Antibody variants against a Bradyrhizobium DUF892 family protein

Target, a DUF892 family protein from Bradyrhizobium: MLIQAEKDVVEQMLSSLAISLLQNRVAPSYEQVMHHFGLACERAGLIATEEVAVRILKRVSSEINEAQSVLEFIGRGADLLH

Starting antibody Fv, numbered sequentially along each chain: VH: QVQLQESGPGLVKPSETLSLTCTVSGGSISSNGHYWGWIRQPPGKGLEWIGSIDSSGGTYYNPSLKSRVTISVDTSKNQFSLKMNSMTAADTAVYYCARARTEYLLLFSIPFSMQIDYWGQGTLVTVSS VL: QSALTQPPSVSGAPGQRVAISCTGSSANTAALSDVHWYQQLPRTAPKLLIYGDDKRPSGVPDRFSGSQSGTSASLVITGLQPEDEADYFCQSLRIMEGTLVFGTGTKVTVL

Computed backbone of the complex, before any changes:
Amino acid sequence: MLIQAEKDVVEQMLSSLAISLLQNRVAPSYEQVMHHFGLACERAGLIATEEVAVRILKRVSSEINEAQSVLEFIGRGADLLH
Amino acid sequence: QVQLQESGPGLVKPSETLSLTCTVSGGSISSNGHYWGWIRQPPGKGLEWIGSIDSSGGTYYNPSLKSRVTISVDTSKNQFSLKMNSMTAADTAVYYCARARTEYLLLFSIPFSMQIDYWGQGTLVTVSS
Amino acid sequence: QSALTQPPSVSGAPGQRVAISCTGSSANTAALSDVHWYQQLPRTAPKLLIYGDDKRPSGVPDRFSGSQSGTSASLVITGLQPEDEADYFCQSLRIMEGTLVFGTGTKVTVL
């Protein structure tokens, strides 16, 4: 279960990582993900602990995985970006 | 079918450097998704992770040991190695080499789970004055 | 490097059930990633017993089961056998550091 501040971090990370992925056409590195995570936690007033990281990154990964499945089903638009 | 075998000296003098090698058979050390690691166990005590190296040469060390540990890979020999400087009596332990399988959170290549699926037999290293 | 906390020992008679807990040691480490369990028979190397919280590798009897609640993990042995007398270790990954953490270990004694 996520508290509201944690939900705000998830939303901010999804936006930042989605934009980065679309612009760069490669998955962000571990360092880039942790950078976005740190910034989002700071903006939400959360301390970036291991406990918070486990909950948030699991949710972010789940949301992106679900969105990617939809994009793969719809198909052809992604080819224009590559 | 993967087998791991430690080799190296069983006795090290205080202040000297431990050097151990792990020979991998039945699989390639260069395969993606695997980490190659060292774990030690002092007699009668628990397990302590020392560090690991991935297929691209990235190293990950226990922070309490990092200043004196180096792990390296020799792909031509299908081996990886541990060097540990400044040995003391407290470093007397059975040393295991190991393979870990890594699971990632999708798309981000963030290691989320790391299970040790193969262990060597272990080699006792005694630090004796 | 705080270890994951396990009871030092548990015991049971043959056929009984024993459970081993595995918890993070502080407020900053209460949540766990996937938890793996290792069995170490006397004078042997550890071997993987349970992975991904609750999965058994081929060859591990179904009397061994694992579970995780997000803040603690548990290994349960039902139908305890004399050959189950061993040390058991949990292990997790600290994702912000990329480091492995072992539990303190539990000796299972069969009475």
């Amino acid at each position: 279960m996520l508290i509201q501040a944690e939900k705000d971090v998830v939303e901010q990370m999804l936006s930042s990582l989605a934009i980065s992925l679309l612009q760069n056409r490669v998955a962000p590195s571990y360092e880039q993900v942790m950078h976005h995570f740190g910034l989002a936690c700071e903006r939400a007033g959360l301390i970036a602990t291991e406990e918070v990281a486990v909950r948030i990154l699991k949710r972010v990964s789940s949301e992106i995985n679900e969105a990617q499945s939809v994009l793969e089903f719809i198909g052809r638009g992604a080819d224009l970006l590559h | 079918q993967v087998q791991l075998q430690e080799s190296g000296p069983g006795l090290v003098k205080p202040s000297e450097t431990l050097s151990l090698t792990c020979t991998v058979s039945g699989g390639s050390i260069s395969s993606n998704g695997h980490y190659w690691g060292w774990i030690r166990q002092p007699p009668g005590k628990g397990l302590e992770w020392i560090g690991s190296i991935d297929s691209s040469g990235g190293t990950y060390y226990n922070p309490s040991l990092k200043s004196r540990v180096t792990i390296s890979v020799d792909t031509s020999k299908n081996q990886f190695s541990l060097k540990m400087n400044s040995m003391t009596a407290a470093d007397t332990a059975v040393y295991y080499c190991a393979r870990a399988r890594t699971e990632y959170l999708l798309l981000f290549s963030i290691p989320f789970s790391m299970q040790i699926d193969y262990w060597g037999q272990g080699t006792l290293v005694t630090v004796s004055s | 490097q705080s270890a994951l906390t396990q009871p030092p020992s548990v015991s049971g008679a043959p056929g009984q059930r024993v459970a081993i807990s595995c918890t993070g040691s502080s407020a900053n480490t209460a949540a766990l990633s996937d938890v793996h369990w290792y069995q170490q028979l006397p004078r042997t190397a550890p071997k993987l017993l349970i992975y991904g919280d609750d999965k058994r590798p081929s060859g591990v009897p179904d009397r061994f089961s694992g579970s995780q609640s997000g803040t603690s993990a548990s290994l349960v042995i039902t139908g305890l056998q004399p050959e189950d007398e061993a040390d058991y270790f949990c292990q997790s990954l600290r994702i912000m550091e990329g480091t492995l953490v072992f539990g303190t270990g539990t000796k299972v004694t069969v009475l």

Every structure and outcome here is a computed prediction, not a measurement.

1. Are heavy-chain Ile110 to Met, light-chain Ala31 to Asn and light-chain Met96 to His predicted to leave the target bound more firmly? Result: No, less firmly, by prediction. Originally, Ile110 touches target Tyr30 and Val33, Ala31 meets target Glu51, and Met96 nestles among target Phe37, Ala48, Thr49 and Ala53. Polar histidine may suit that greasy pocket poorly, but the variant cannot be placed reliably. The starting design remains the incumbent.

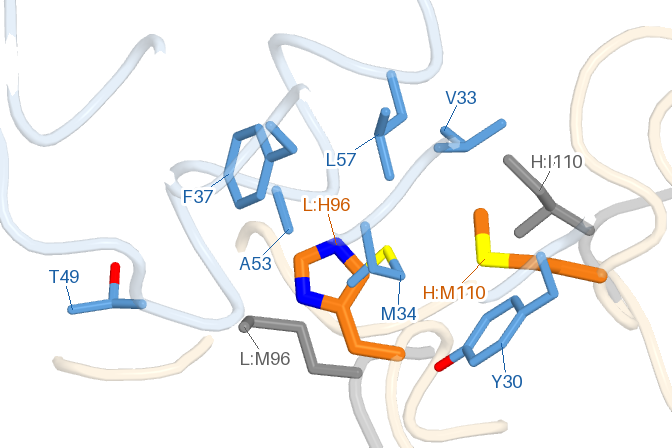
Light-chain Met96 to His and heavy-chain Ile110 to Met, overlaid on the earlier pose near target Tyr30 and Phe37 (old side chains gray, new orange, target blue). In every panel, a dashed line is a polar contact in that particular model; the text counts only contacts that most of the models share.

2. What comes of heavy-chain Ile110 to Val with light-chain Leu32 to Gly? Result: A large predicted improvement, and both carry forward. Valine keeps target Tyr30 and Val33 and adds Met34. Where leucine only grazed target Val54, glycine's backbone hydrogen-bonds to target Lys58. Smaller residues may let the loops settle closer, though neither change is tested alone.

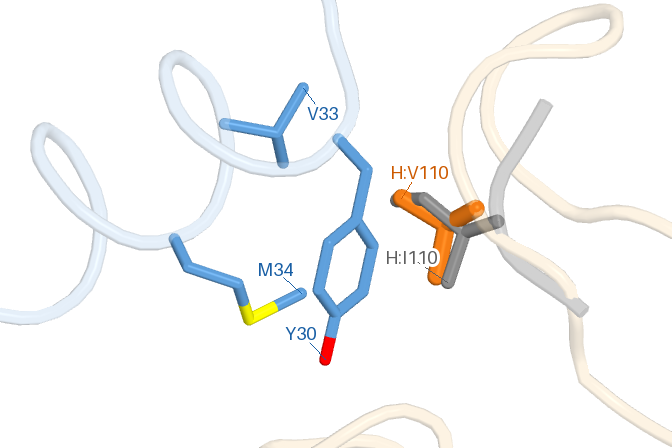
Heavy-chain Ile110 to Val, with target Tyr30, Val33 and Met34.

3. Is weaker binding predicted for light-chain Ala30 to Val and Arg94 to Val? Result: No, comparable binding is predicted, so the incumbent stays. Position 30 lets go of target Glu50 and Glu51 while position 94 settles against Glu50, perhaps an even trade.

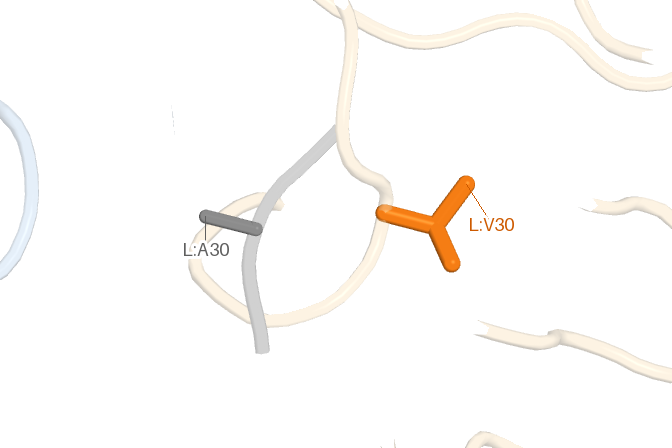
Light-chain Ala30 to Val, with the old binder overlaid on the new pose.

4. How would you characterise light-chain Ala27 to Asp with Ser33 to Gly? Result: Unchanged predicted binding, and neither is kept. Both positions remain peripheral, aspartate brushing target Thr49 and Glu50, and glycine target Val54 and Lys58. A new backbone hydrogen bond between light-chain Ser26 and target Glu51 brings no evident benefit.

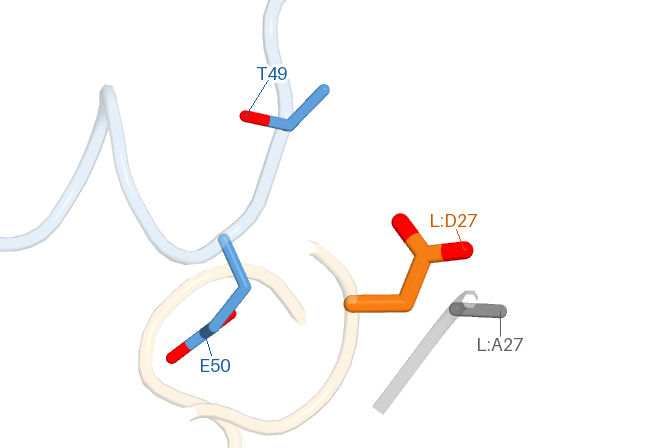
Light-chain Ala27 to Asp, with target Thr49 and Glu50.

5. Is the target predicted to be held more firmly after heavy-chain Tyr60 to Gln plus light-chain Ala27 to Pro and Arg94 to Lys? Result: No, the modelled hold is about as firm, and the incumbent stands. Lysine lies closer to the oppositely charged target Glu50 than arginine did, but light-chain Gly32 loses its hydrogen bond to target Lys58, possibly cancelling any gain. The other two positions contribute little contact either way.

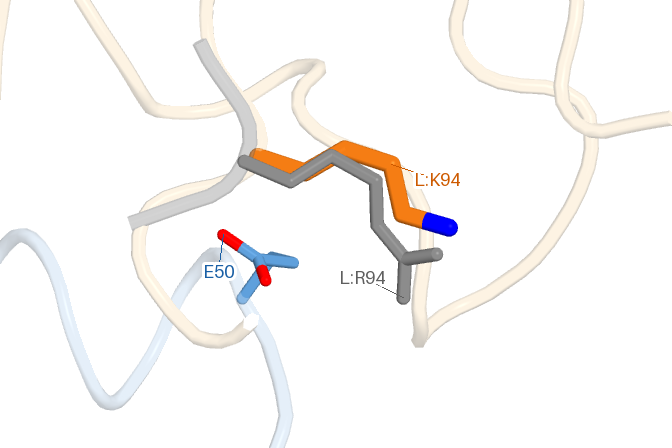
Light-chain Arg94 to Lys, with target Glu50.

6. What is the outcome of heavy-chain Phe112 to Leu with light-chain Arg94 to Gly? Result: A reduction in predicted binding, so the pair is dropped. Leucine keeps target Lys58 but loses the ring's contact with target Val54, while glycine, like arginine, only skims target Glu50. Lost packing or a floppier loop could be responsible.

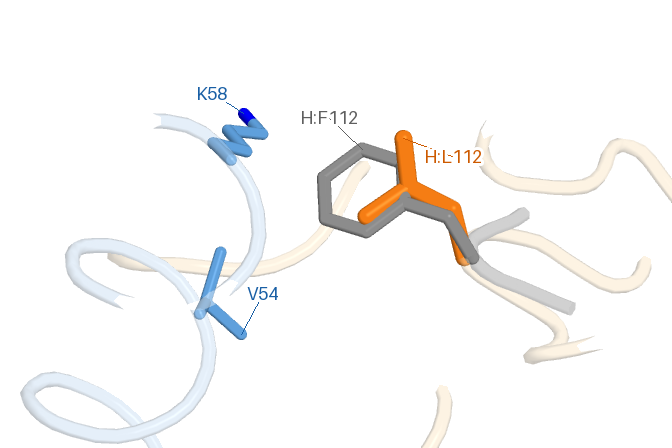
Heavy-chain Phe112 to Leu, with target Val54 and Lys58.

7. Is heavy-chain Leu106 to Ala with Phe112 to Leu expected to weaken binding? Result: No, better binding is expected, and both join the incumbent. Alanine gives up packing against target Val33, Val60 and Ser61, but keeps the backbone hydrogen bond to Ser61 and meets Ile64. Heavy-chain Phe108 gains target Leu21 and Pro28, while Leu112 makes only glancing contacts. Since Leu112 also appears in the previous variant, trimming position 106 plausibly helps by letting Phe108 seat better, though it is never tested alone.

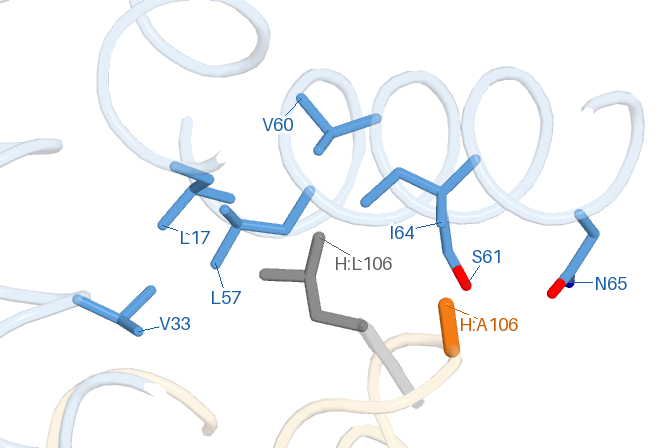
Heavy-chain Leu106 to Ala, with target Val33, Val60, Ser61 and Ile64.

8. How would you describe predicted binding after light-chain Gly32 to Asp, Ser33 to Gly and Ile95 to Phe? Result: Greatly impaired, by prediction, and none is kept. In the incumbent, Ile95 rests on target Val54 and hydrogen-bonds through its backbone to target Tyr30 and Glu50, while positions 32 and 33 skirt target Val54 and Lys58. Phenylalanine or aspartate might crowd this region, but no trustworthy structure shows it.

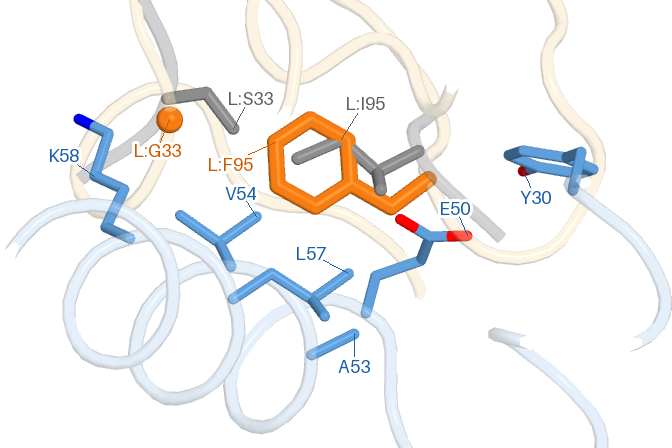
Light-chain Ile95 to Phe and Ser33 to Gly, with target Tyr30, Glu50, Val54 and Lys58.

9. Does heavy-chain Leu105 to Ile, with light-chain Ser26 to Asp and Glu97 to Gln, tighten the modelled hold? Result: No, the predicted hold loosens, and the incumbent stays. Isoleucine loses leucine's contacts with target Val60 and Ser61, and heavy-chain Ala106 loses its hydrogen bond to the latter. Branching near the backbone may fit poorly against this helix. The light-chain positions remain marginal.

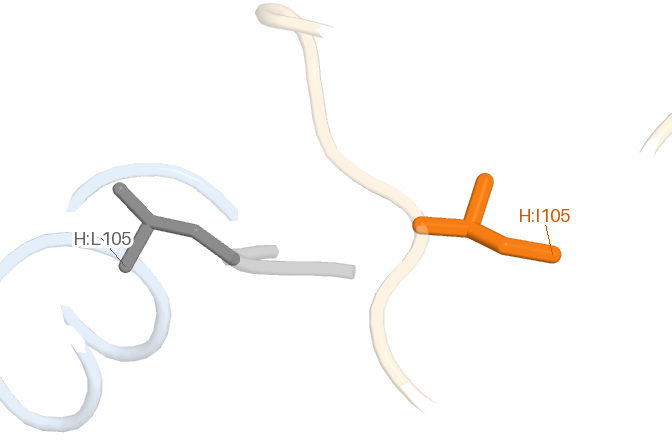
Heavy-chain Leu105 to Ile, with the old binder overlaid on the new pose.

10. What follows from heavy-chain Tyr104 to Phe, Leu105 to Lys and Leu107 to Met? Result: A reduction in modelled binding, so all are discarded. Methionine trades target Leu21 for Ile64, Ser69, Val70 and Phe73. However, lysine leaves target Val60 and Ser61, position 104 drifts away, and heavy-chain Ala106 again loses its hydrogen bond. A charge may be unwelcome where leucine sat.

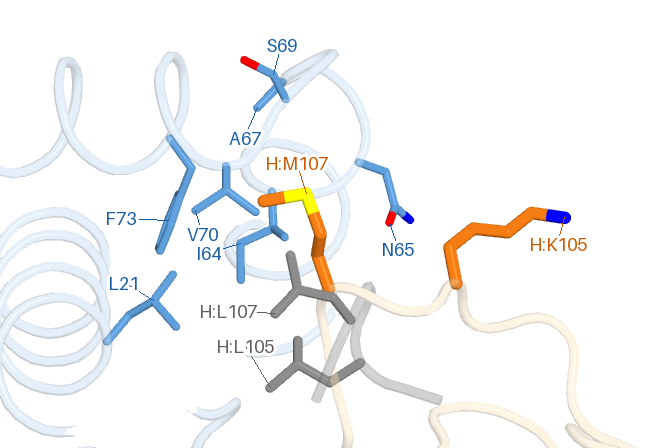
Heavy-chain Leu107 to Met and Leu105 to Lys, with target Leu21, Ile64, Asn65 and Phe73.

11. Would one anticipate poorer computed binding from heavy-chain Ser109 to Met plus light-chain Ile95 to Val and Met96 to Tyr? Result: Yes, much weaker binding is predicted, and the incumbent remains. Positions 109 and 95 keep their contacts, but tyrosine loses target Thr49 and Ala53, suggesting that a rigid ring fits worse than flexible methionine. The hydrogen bond from heavy-chain Ala106 also disappears, so the blame is uncertain.

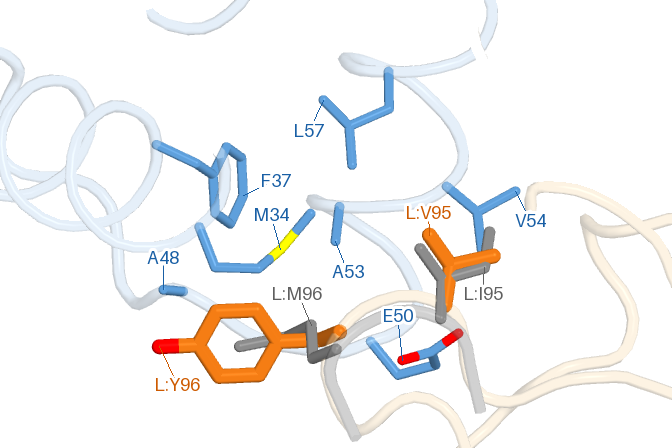
Light-chain Met96 to Tyr and Ile95 to Val, with target Met34, Phe37, Ala53 and Val54.

12. How would you characterise heavy-chain Phe108 to Met with light-chain Met96 to Leu? Result: Impaired predicted binding, and neither carries forward. Position 108 keeps target Leu17 but exchanges Leu21, Ala27, Pro28, Ile64 and Phe73 for Val33, Val60 and Ser61. Position 96 loses target Met34 and Ala48. Both replacements are hydrophobic, so shape probably matters too.

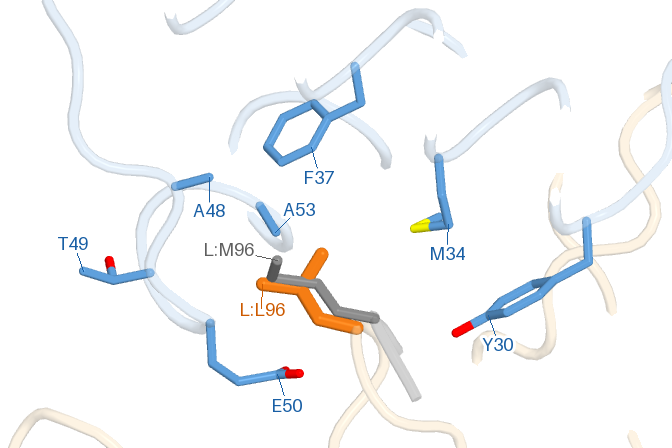
Light-chain Met96 to Leu, with target Met34, Phe37, Ala48 and Ala53.

13. Do heavy-chain Pro111 to Phe and light-chain Ser26 to Arg give a firmer predicted grip? Result: No, the computed grip is similar, and the incumbent stays. Phenylalanine leans on target Tyr30 as proline did, and position 26 still finds no lasting partner. The extra bulk apparently buys little.

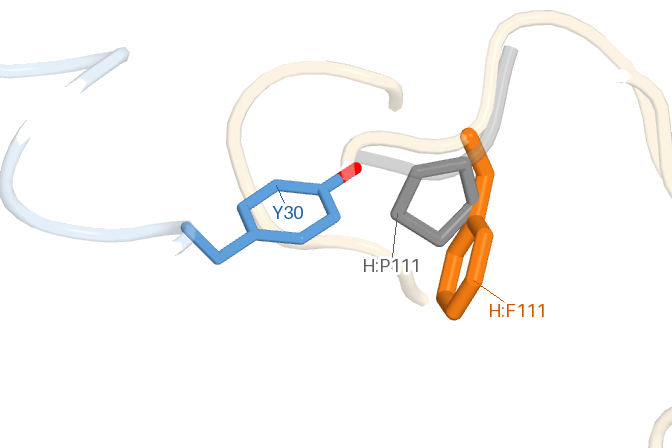
Heavy-chain Pro111 to Phe, with target Tyr30.

14. What happens with heavy-chain Met114 to Leu and light-chain Thr29 to Leu? Result: No meaningful predicted shift, so neither is kept. Position 114 stays off the interface. Position 29 releases target Glu51, but light-chain Ala30 picks up target Glu50 and Glu51, perhaps compensating. Heavy-chain Ala106 loses its hydrogen bond here without a net penalty.

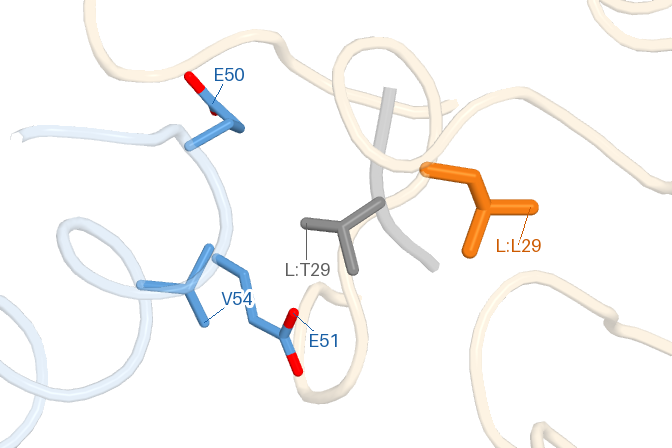
Light-chain Thr29 to Leu, with target Glu50, Glu51 and Val54.

15. Is weaker binding predicted for light-chain Ser33 to Met, Arg94 to Ile and Gly98 to Gln? Result: No, better binding is expected, and all three are adopted. Isoleucine presses against target Glu50, while position 33 stays peripheral. Glutamine replaces glycine's backbone hydrogen bond to target Tyr30 with packing, and light-chain Met96 gains such a bond. Valine and lysine at 94 also reached target Glu50 without a net gain, so that contact alone seems insufficient.

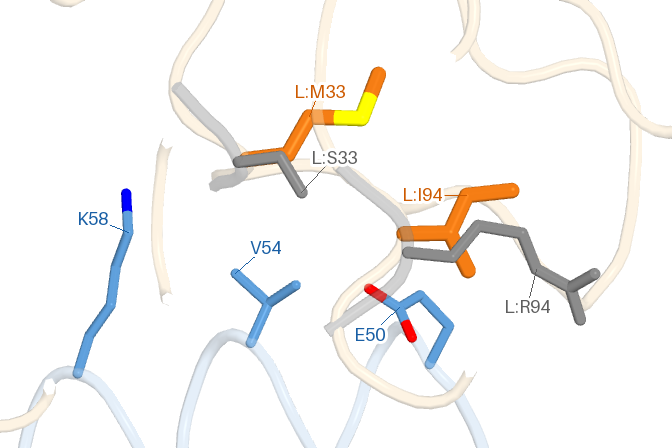
Light-chain Ser33 to Met and Arg94 to Ile, with target Glu50, Val54 and Lys58.

Variant 15 is the best overall, predicted to bind far better than the start, with moderate confidence in its interface: VH: QVQLQESGPGLVKPSETLSLTCTVSGGSISSNGHYWGWIRQPPGKGLEWIGSIDSSGGTYYNPSLKSRVTISVDTSKNQFSLKMNSMTAADTAVYYCARARTEYLALFSVPLSMQIDYWGQGTLVTVSS VL: QSALTQPPSVSGAPGQRVAISCTGSSANTAAGMDVHWYQQLPRTAPKLLIYGDDKRPSGVPDRFSGSQSGTSASLVITGLQPEDEADYFCQSLIIMEQTLVFGTGTKVTVL

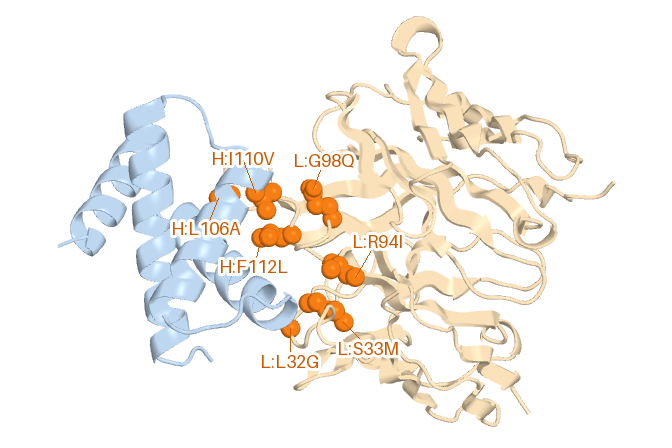
The final complex, target pale blue and binder pale orange, with changed side chains as orange spheres.

What, then, does this target want? The predictions favor a hydrophobic heavy-chain CDR3: Leu105 against target Leu57, Val60 and Ser61, a small Ala106 whose backbone bonds to target Ser61, and aromatic Phe108 among target Leu17, Leu21, Pro28 and Ile64. Compact Val110 covers target Tyr30 and Val33, and Leu112 lies on target Leu57 and Lys58.

In the light chain, they favor aliphatic Ile95 and flexible Met96, both backbones bonded to target Tyr30 and Glu50, with methionine filling the pocket by target Phe37. Ile94 and Gln98 flank them, while tiny Gly32 and acidic Asp34 meet target Lys58 through a backbone hydrogen bond and a salt bridge, respectively.

The predictions discourage replacing heavy-chain Leu105 or Phe108 and putting rings at light-chain 95 or 96, although each such change comes bundled with others.